# Binder substitutions against a Pseudoalteromonas SH3b domain-containing protein

The target was an SH3b domain-containing protein from an unclassified Pseudoalteromonas.

Target sequence: MKRVVALLILLTSHAAISQQLDLGINFVNVDSLNVRELPNSNSKVVGKKIFRQGVDVLEYQGDWAKISFYNEGKVSMKWISASYLVKTRPDNKKNKYELNAIKEQIPRSSNEKAGYFLLYTEVVNGNFITLHERTSSASTGYTKTEFNCNTKQYRVLGYTERHIENIYFDDTPTNWAYSRQGSSKYDLINYVCSTKR

Starting minibinder sequence: MEKEIIEAVEEGNEDKLQSILREVLDYFDKETLEKSVMFVVEVGQKKGKTKFVLNALFEFAEENDLGGLVIKLEKIKKEIEK

The two are predicted to dock like this:
Amino acid sequence: MKRVVALLILLTSHAAISQQLDLGINFVNVDSLNVRELPNSNSKVVGKKIFRQGVDVLEYQGDWAKISFYNEGKVSMKWISASYLVKTRPDNKKNKYELNAIKEQIPRSSNEKAGYFLLYTEVVNGNFITLHERTSSASTGYTKTEFNCNTKQYRVLGYTERHIENIYFDDTPTNWAYSRQGSSKYDLINYVCSTKR
Amino acid sequence: MEKEIIEAVEEGNEDKLQSILREVLDYFDKETLEKSVMFVVEVGQKKGKTKFVLNALFEFAEENDLGGLVIKLEKIKKEIEK
Repeated sequence: MKRVVALLILLTSHAAISQQLDLGINFVNVDSLNVRELPNSNSKVVGKKIFRQGVDVLEYQGDWAKISFYNEGKVSMKWISASYLVKTRPDNKKNKYELNAIKEQIPRSSNEKAGYFLLYTEVVNGNFITLHERTSSASTGYTKTEFNCNTKQYRVLGYTERHIENIYFDDTPTNWAYSRQGSSKYDLINYVCSTKR
Repeated sequence: MEKEIIEAVEEGNEDKLQSILREVLDYFDKETLEKSVMFVVEVGQKKGKTKFVLNALFEFAEENDLGGLVIKLEKIKKEIEK
């Protein structure tokens, strides 16, 4: 009995050490998680991580995880609460879509063989929000894009090759950008702006 | 990582390629991102996809406000077009 209790204590100690040594990629399991300058809840918030976003954990200190933090072209060491991290990327429950039954083909201005199909179109505050599929013999992918037909600027809101319900809003979408002639975003914008306005 | 980049370049899959690089940007340091960009250029040249990778990389740089990368890509483009 005493030796079995001692073994259980050792196994518990190894599990606790293993949890403190769960270094490397972990995933945020809350909608929003503050990134802080120091490992305490009173320190300056210097950034934010969002649900399902990965973090590279370098070290644990109590309930805090030290992470690699890439911001404005620089990598630094910052802190997040470890209690909101999980080892497996959570499923994206928030990204279900009720798609149109009809897939409109988006004409390509390049010789790419993959098919591009518009699945969903919405106008929000003068901008289009679209979901399109790219299908080839090798794979199918889905992209959510927002763009303005007057400026011709776009930003990417999400991408997935899994089931379409796994695409999600990125709380940090890309910056506004101009598409390059010949790119799929260029053709998407031109098709939607010429046919859906 | 490298296998997925090669697949995206071979297929001409802009969104996949840019998504992979966005993950590198989000998770890794600047040195790793620069190595990944140079690998994309190398694969593009080897696979006869130079125009495709340059367009995708310029879009990626603008999408993520990477002005230094734009300057580097302009130099790379000029060297290739010599």

Nothing was measured, and all structures and effects on binding are model predictions.

## E14W

Binder E14, in helix 2, lay against target S183 and S184 and hydrogen-bonded to the side chain and backbone of S184. Its replacement by tryptophan ranked far worse and left no reliable pose. A bulky indole probably could not reproduce those polar contacts.

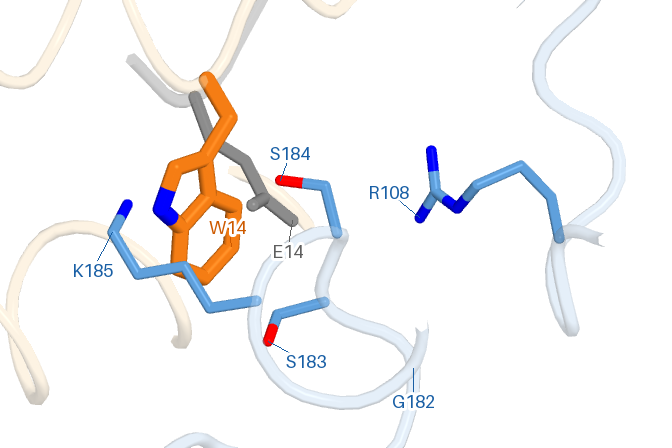
E14W near target S183, S184 and K185, with the old side chain gray, the new one orange and target residues blue. Dashes in these pictures mark polar contacts in a single prediction; the description keeps to bonds found in a majority of the models.

## N13K

Binder N13, in the loop before helix 2, rested against target R134. With lysine there, the variant was much less likely to bind, by the model, and could not be placed with confidence. A longer, positive side chain may have clashed with the arginine or been repelled by it.

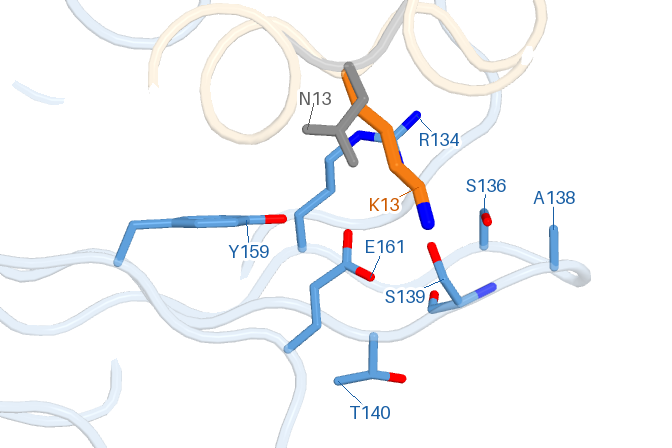
N13K near target R134, S136 and Y159.

## N13D + E14Q + E63N

This variant changed binder N13 and E14 together with E63 in helix 4, which hydrogen-bonded to target Y154 and N175, touched T174 and formed a salt bridge with K185. The calculation strongly disfavored it. No dependable pose emerged, and the damage could not be assigned to one substitution.

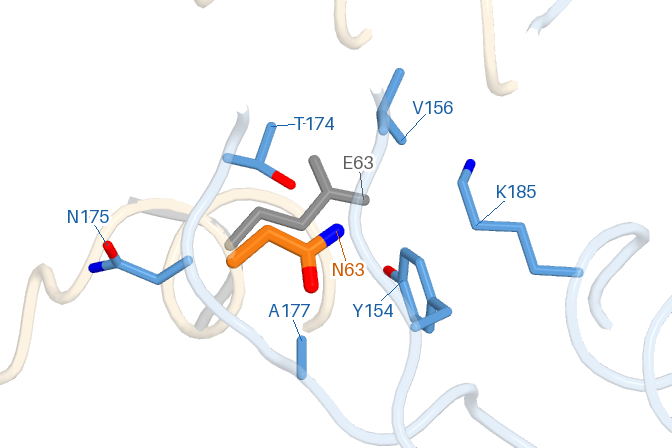
E63N near target Y154, T174, N175 and K185.

## D26K

Binder D26, in helix 2, only grazed target K49 and Q53. The lysine variant was superior by the score and became the best design so far. K26 brushed target D170, while binder D15 and N55 gained hydrogen bonds to target S184 and R180, respectively. A positive charge may suit the vicinity of D170, although so faint a contact explained little.

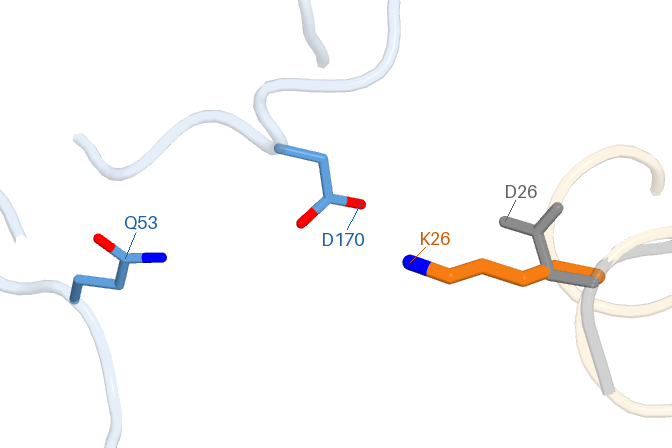
D26K with target Q53 and D170.

## E63S

On the D26K background, serine replaced binder E63, which reached target Y154, T174, N175 and K185. The substitution was expected to hurt. S63 kept only the backbone hydrogen bond to N175, and neighboring binder E62 lost its hold on target A177 and Y178. Serine was probably too short to span the site, and it offered K185 no charge.

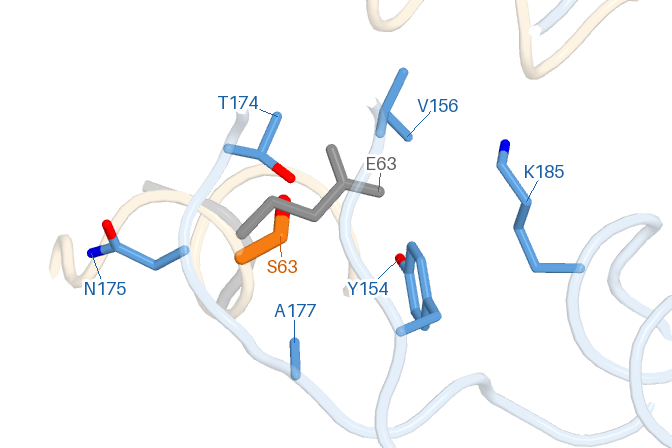
E63S near target Y154, N175 and K185.

## E63M

Methionine next replaced binder E63, the partner of target Y154 and K185. This variant was inferior by the score. M63 retained contact with target Y154 and T174 and the backbone bond to N175, but lost the Y154 hydrogen bond and the K185 salt bridge. Filling the space apparently did not make up for the missing carboxylate.

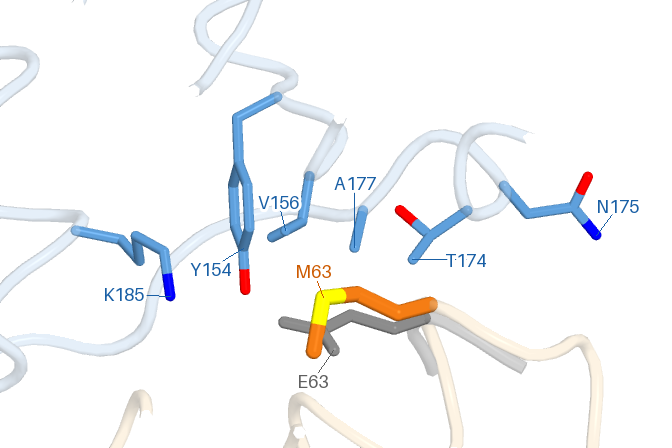
E63M near target Y154, T174 and K185.

## E63D

Aspartate kept the charge of binder E63 but shortened the side chain that reached target Y154 and K185. The variant ranked far worse. D63 merely leaned on Y154, with no salt bridge or hydrogen bonds, and binder E62 again released target A177 and Y178. Taken together, the substitutions here suggested a need for both the length and the charge of glutamate.

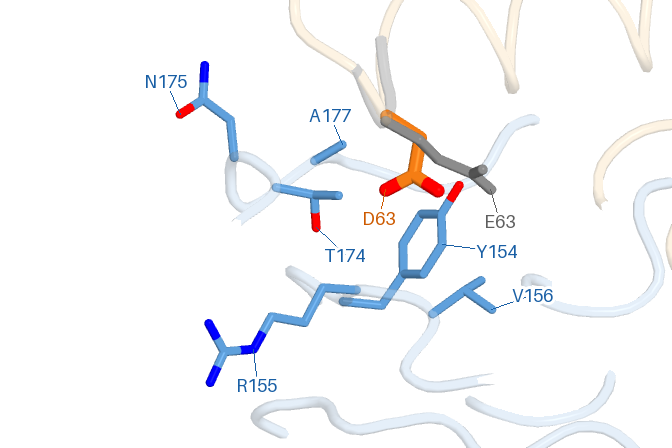
E63D near target Y154, T174 and N175.

## E11Y + E14L + N55D

Binder E11, in helix 1, formed a salt bridge with target R134 and a hydrogen bond with S136. Binder E14 engaged target S184 and K185, and N55, in helix 4, hydrogen-bonded to target R180 and Q181. Replacing all three was strongly disfavored, and the binder's placement became uncertain. Losing several polar anchors at once was a plausible cause, with no single culprit identifiable.

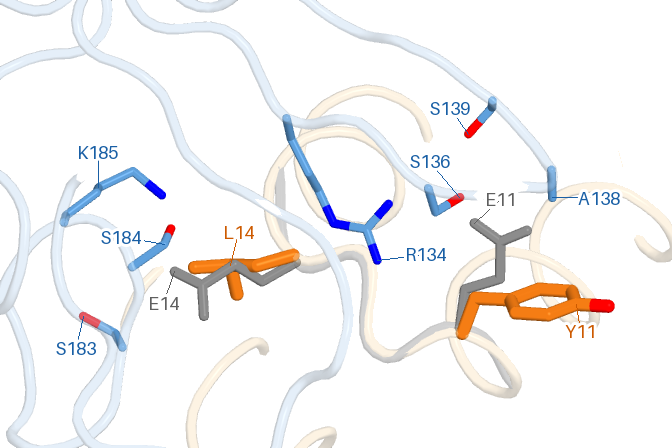
E11Y and E14L near target R134, S136, S184 and K185.

## N13V + D65M

Binder N13 contacted target R134, whereas D65, in the loop after helix 4, only skimmed target N175. The pair of substitutions was predicted to hurt greatly and yielded no trustworthy pose. The earlier N13K result made position 13 a suspect, but D65M was not tested separately.

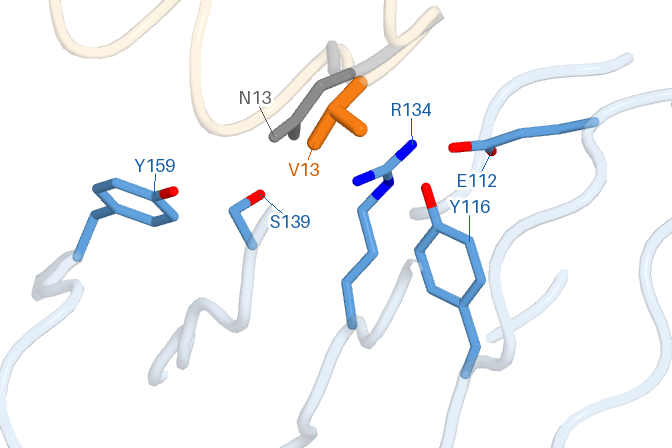
N13V near target Y116, R134 and Y159.

## E59S

Binder E59, in helix 4, hydrogen-bonded to target S183 and the R180 backbone and paired with K185. The serine variant was less likely to bind, by the model. S59 hardly reached R180, the pose shifted, and binder E14 also lost its K185 salt bridge. The long acidic side chain had probably helped hold both binder helices against this target segment.

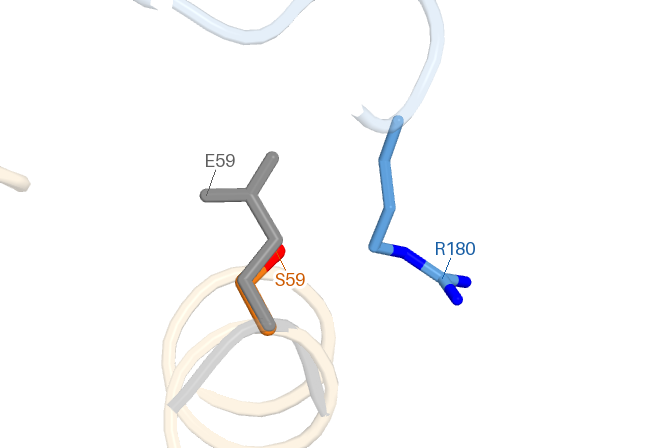
E59S with target R180.

## E62Q

Binder E62, in helix 4, sat against target A177 and hydrogen-bonded to the Y178 backbone. Glutamine was favored by the calculation and was carried forward with D26K. Q62 made the same contacts, and binder D15 traded its bond to target S184 for contact with T143. The charge seemed dispensable here, but the contacts gave no clear reason for the gain.

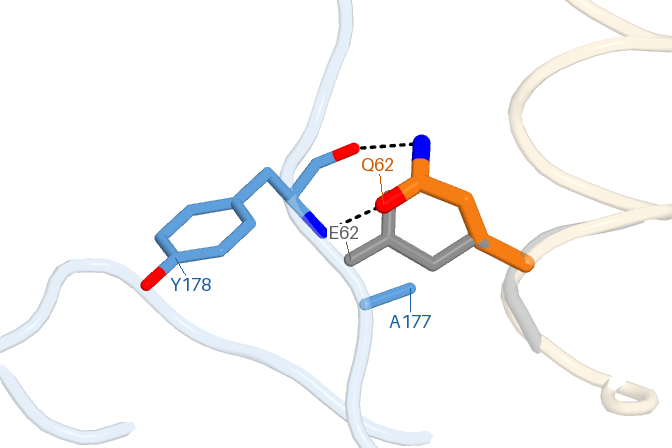
E62Q with target A177 and Y178.

## E14V

Valine replaced binder E14, which hydrogen-bonded to target S184 and paired with K185. The variant ranked worse than the best design so far. V14 made only glancing contact with S184, and binder E11 and D15 lost hydrogen bonds to target R134 and H132, respectively. As with tryptophan, removing the carboxylate appeared to unsettle the interface beyond position 14.

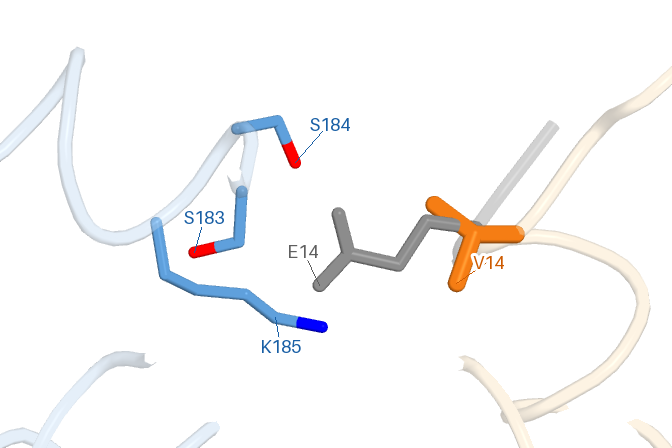
E14V with target S183, S184 and K185.

## E14T + D29F

Binder E14, the partner of target S184 and K185, was changed along with loop residue D29, which lay against target Y70. The result was inferior by the score. The binder adopted a different pose, with T14 just brushing target R180 and F29 finding no lasting partner. This fitted a preference for glutamate at position 14, although D29F may have contributed.

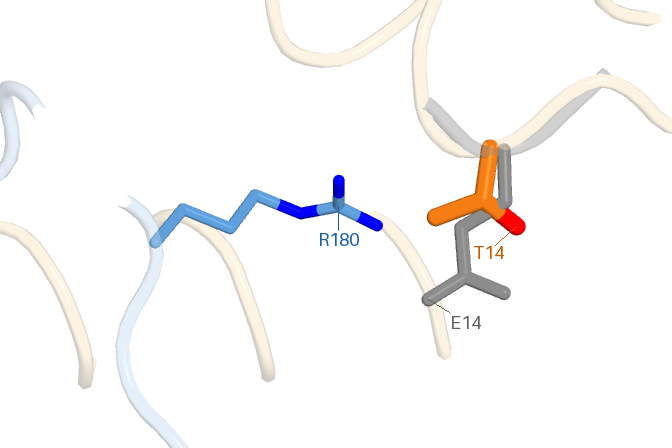
E14T with target R180.

## E11D + D15E

Binder E11 held target R134 through a salt bridge and a backbone hydrogen bond. Binder D15, in helix 2, hydrogen-bonded to target H132 and T143, touched Y159 and paired with K185. Exchanging the two acids was expected to help, and this became the best design so far.

In a shifted pose, D11 kept R134, hydrogen-bonded to target S136 and S139 and touched A138. E15 kept H132, T143 and Y159, although binder residues 14 and 15 both lost their K185 salt bridges. The new lengths may have fitted this polar surface better, but neither substitution was isolated.

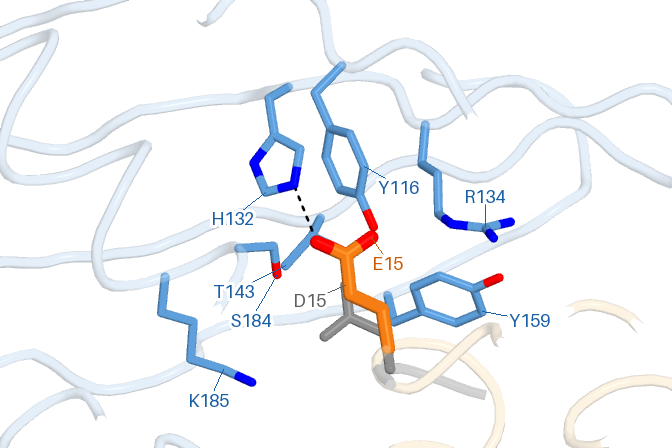
D15E near target H132, T143, Y159 and K185.

## S19H

Binder S19, in helix 2, rested on target Y159. The histidine variant ranked about the same and was not kept. H19 also met Y159, and the pose shifted. Binder E15 gained a hydrogen bond to target S184, but binder E23 came near the like-charged target D170, so gains and losses may have cancelled.

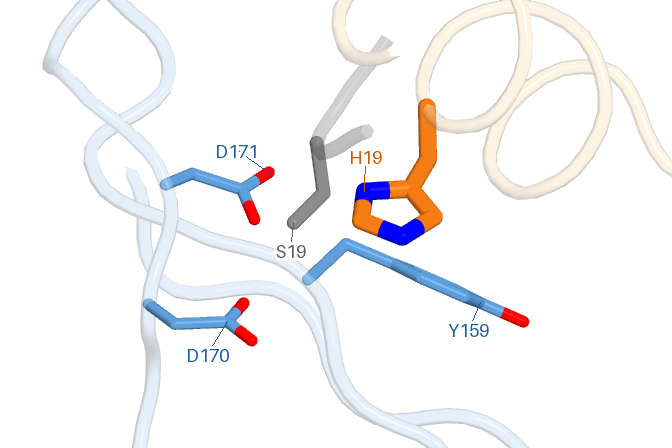
S19H with target Y159, D170 and D171.

## E31I + E34P + Q62S

In binder helix 3, E31 grazed target Y70 and E34 had no stable partner, while Q62 by now only skimmed target A177. The three substitutions left the score essentially unchanged and were not retained. I31 and P34 made no persistent target contact, and S62 lightly met target A177 and Y178. These positions appeared peripheral in this pose.

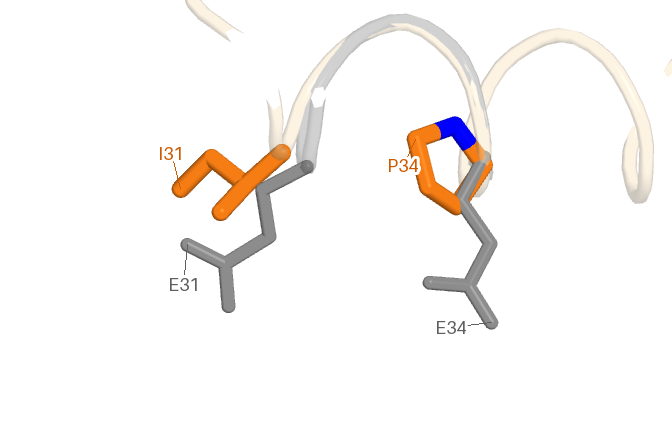
E31I and E34P, with no target residue close enough to be drawn.

## S19H + N64M + D65G

Binder S19 touched target Y159. At the end of helix 4, binder N64 brushed target T174 and N175, and the adjacent D65 brushed N175. The variant was more likely to bind, by the model, and became the best design so far.

H19 lay against Y159, M64 settled against T174, and G65 stayed marginal. Since S19H alone had been neutral, the gain probably required one or both of the other substitutions. Methionine may have supplied useful nonpolar contact, and glycine may have eased the turn out of the helix.

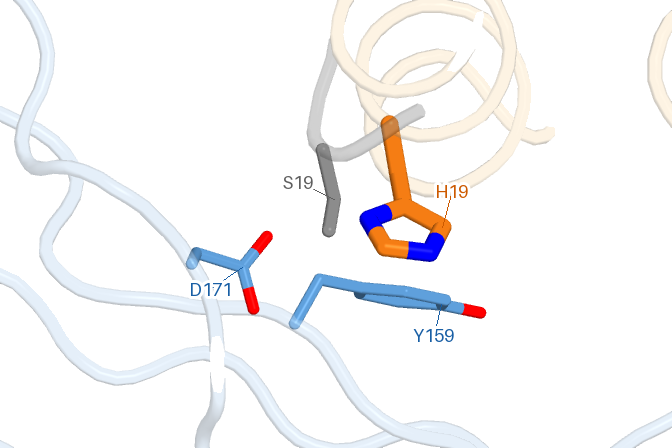
S19H with target Y159 and D171.

## E10K

Binder E10, in helix 1, had no consistent contact with the target. Reversing its charge made little difference to the ranking, and the substitution was not kept. K10 likewise found no partner, which probably explained the tolerance, although binder N55 and E59 lost hydrogen bonds to target R180.

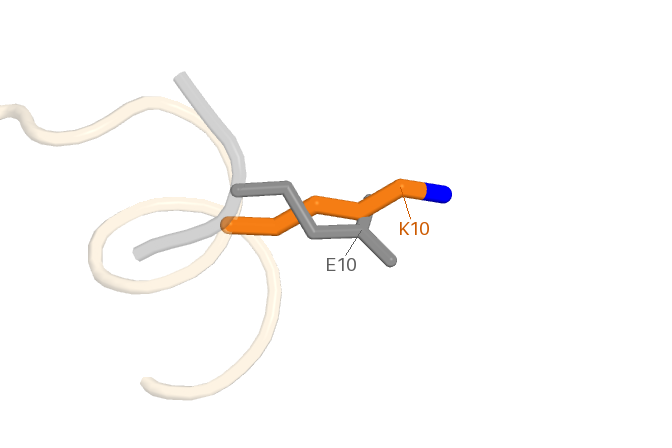
E10K, with no target residue close enough to be drawn.

## The resulting design and what the target favors

The best design overall carried E11D + D15E + S19H + D26K + E62Q + N64M + D65G. It ranked far better than the start, and its interface was predicted with confidence.

Final sequence: MEKEIIEAVEDGNEEKLQHILREVLKYFDKETLEKSVMFVVEVGQKKGKTKFVLNALFEFAQEMGLGGLVIKLEKIKKEIEK

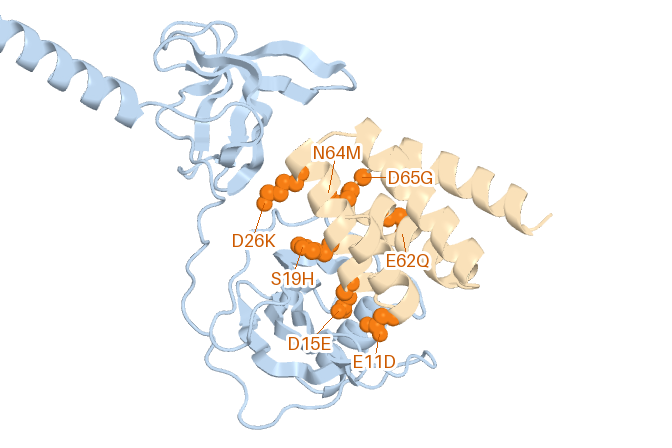
The whole final complex, with the target pale blue, the binder pale orange and side chains that differ from the start as orange spheres.

The predictions favored a largely polar interface built on acidic binder side chains. In helix 4, E63 was best left as glutamate to reach target Y154 and K185, as was E59 for target R180, S183 and K185. In helix 2, E14 was preferred for hydrogen bonding to target S184. Binder D11 and E15 were favored as a pair, the shorter acid facing target R134 and S136 and the longer one facing H132 and T143. Asparagine remained the best-supported choice at binder position 13, beside target R134.

Around this core, the model placed binder K16 against target Y159 and E161, Q18 against target K185, and N55 and F58 against target R180, though none was varied alone. At the edges it favored binder K26, Q62 and the combination of H19, M64 and G65, while positions 10, 31 and 34 appeared tolerant.

The calculations argued against lysine at binder position 13, hydrophobic residues at 14, serine at 59, and shorter or uncharged side chains at 63. For that last position, predicted binding depended on both having a negative charge and being long enough to deliver it.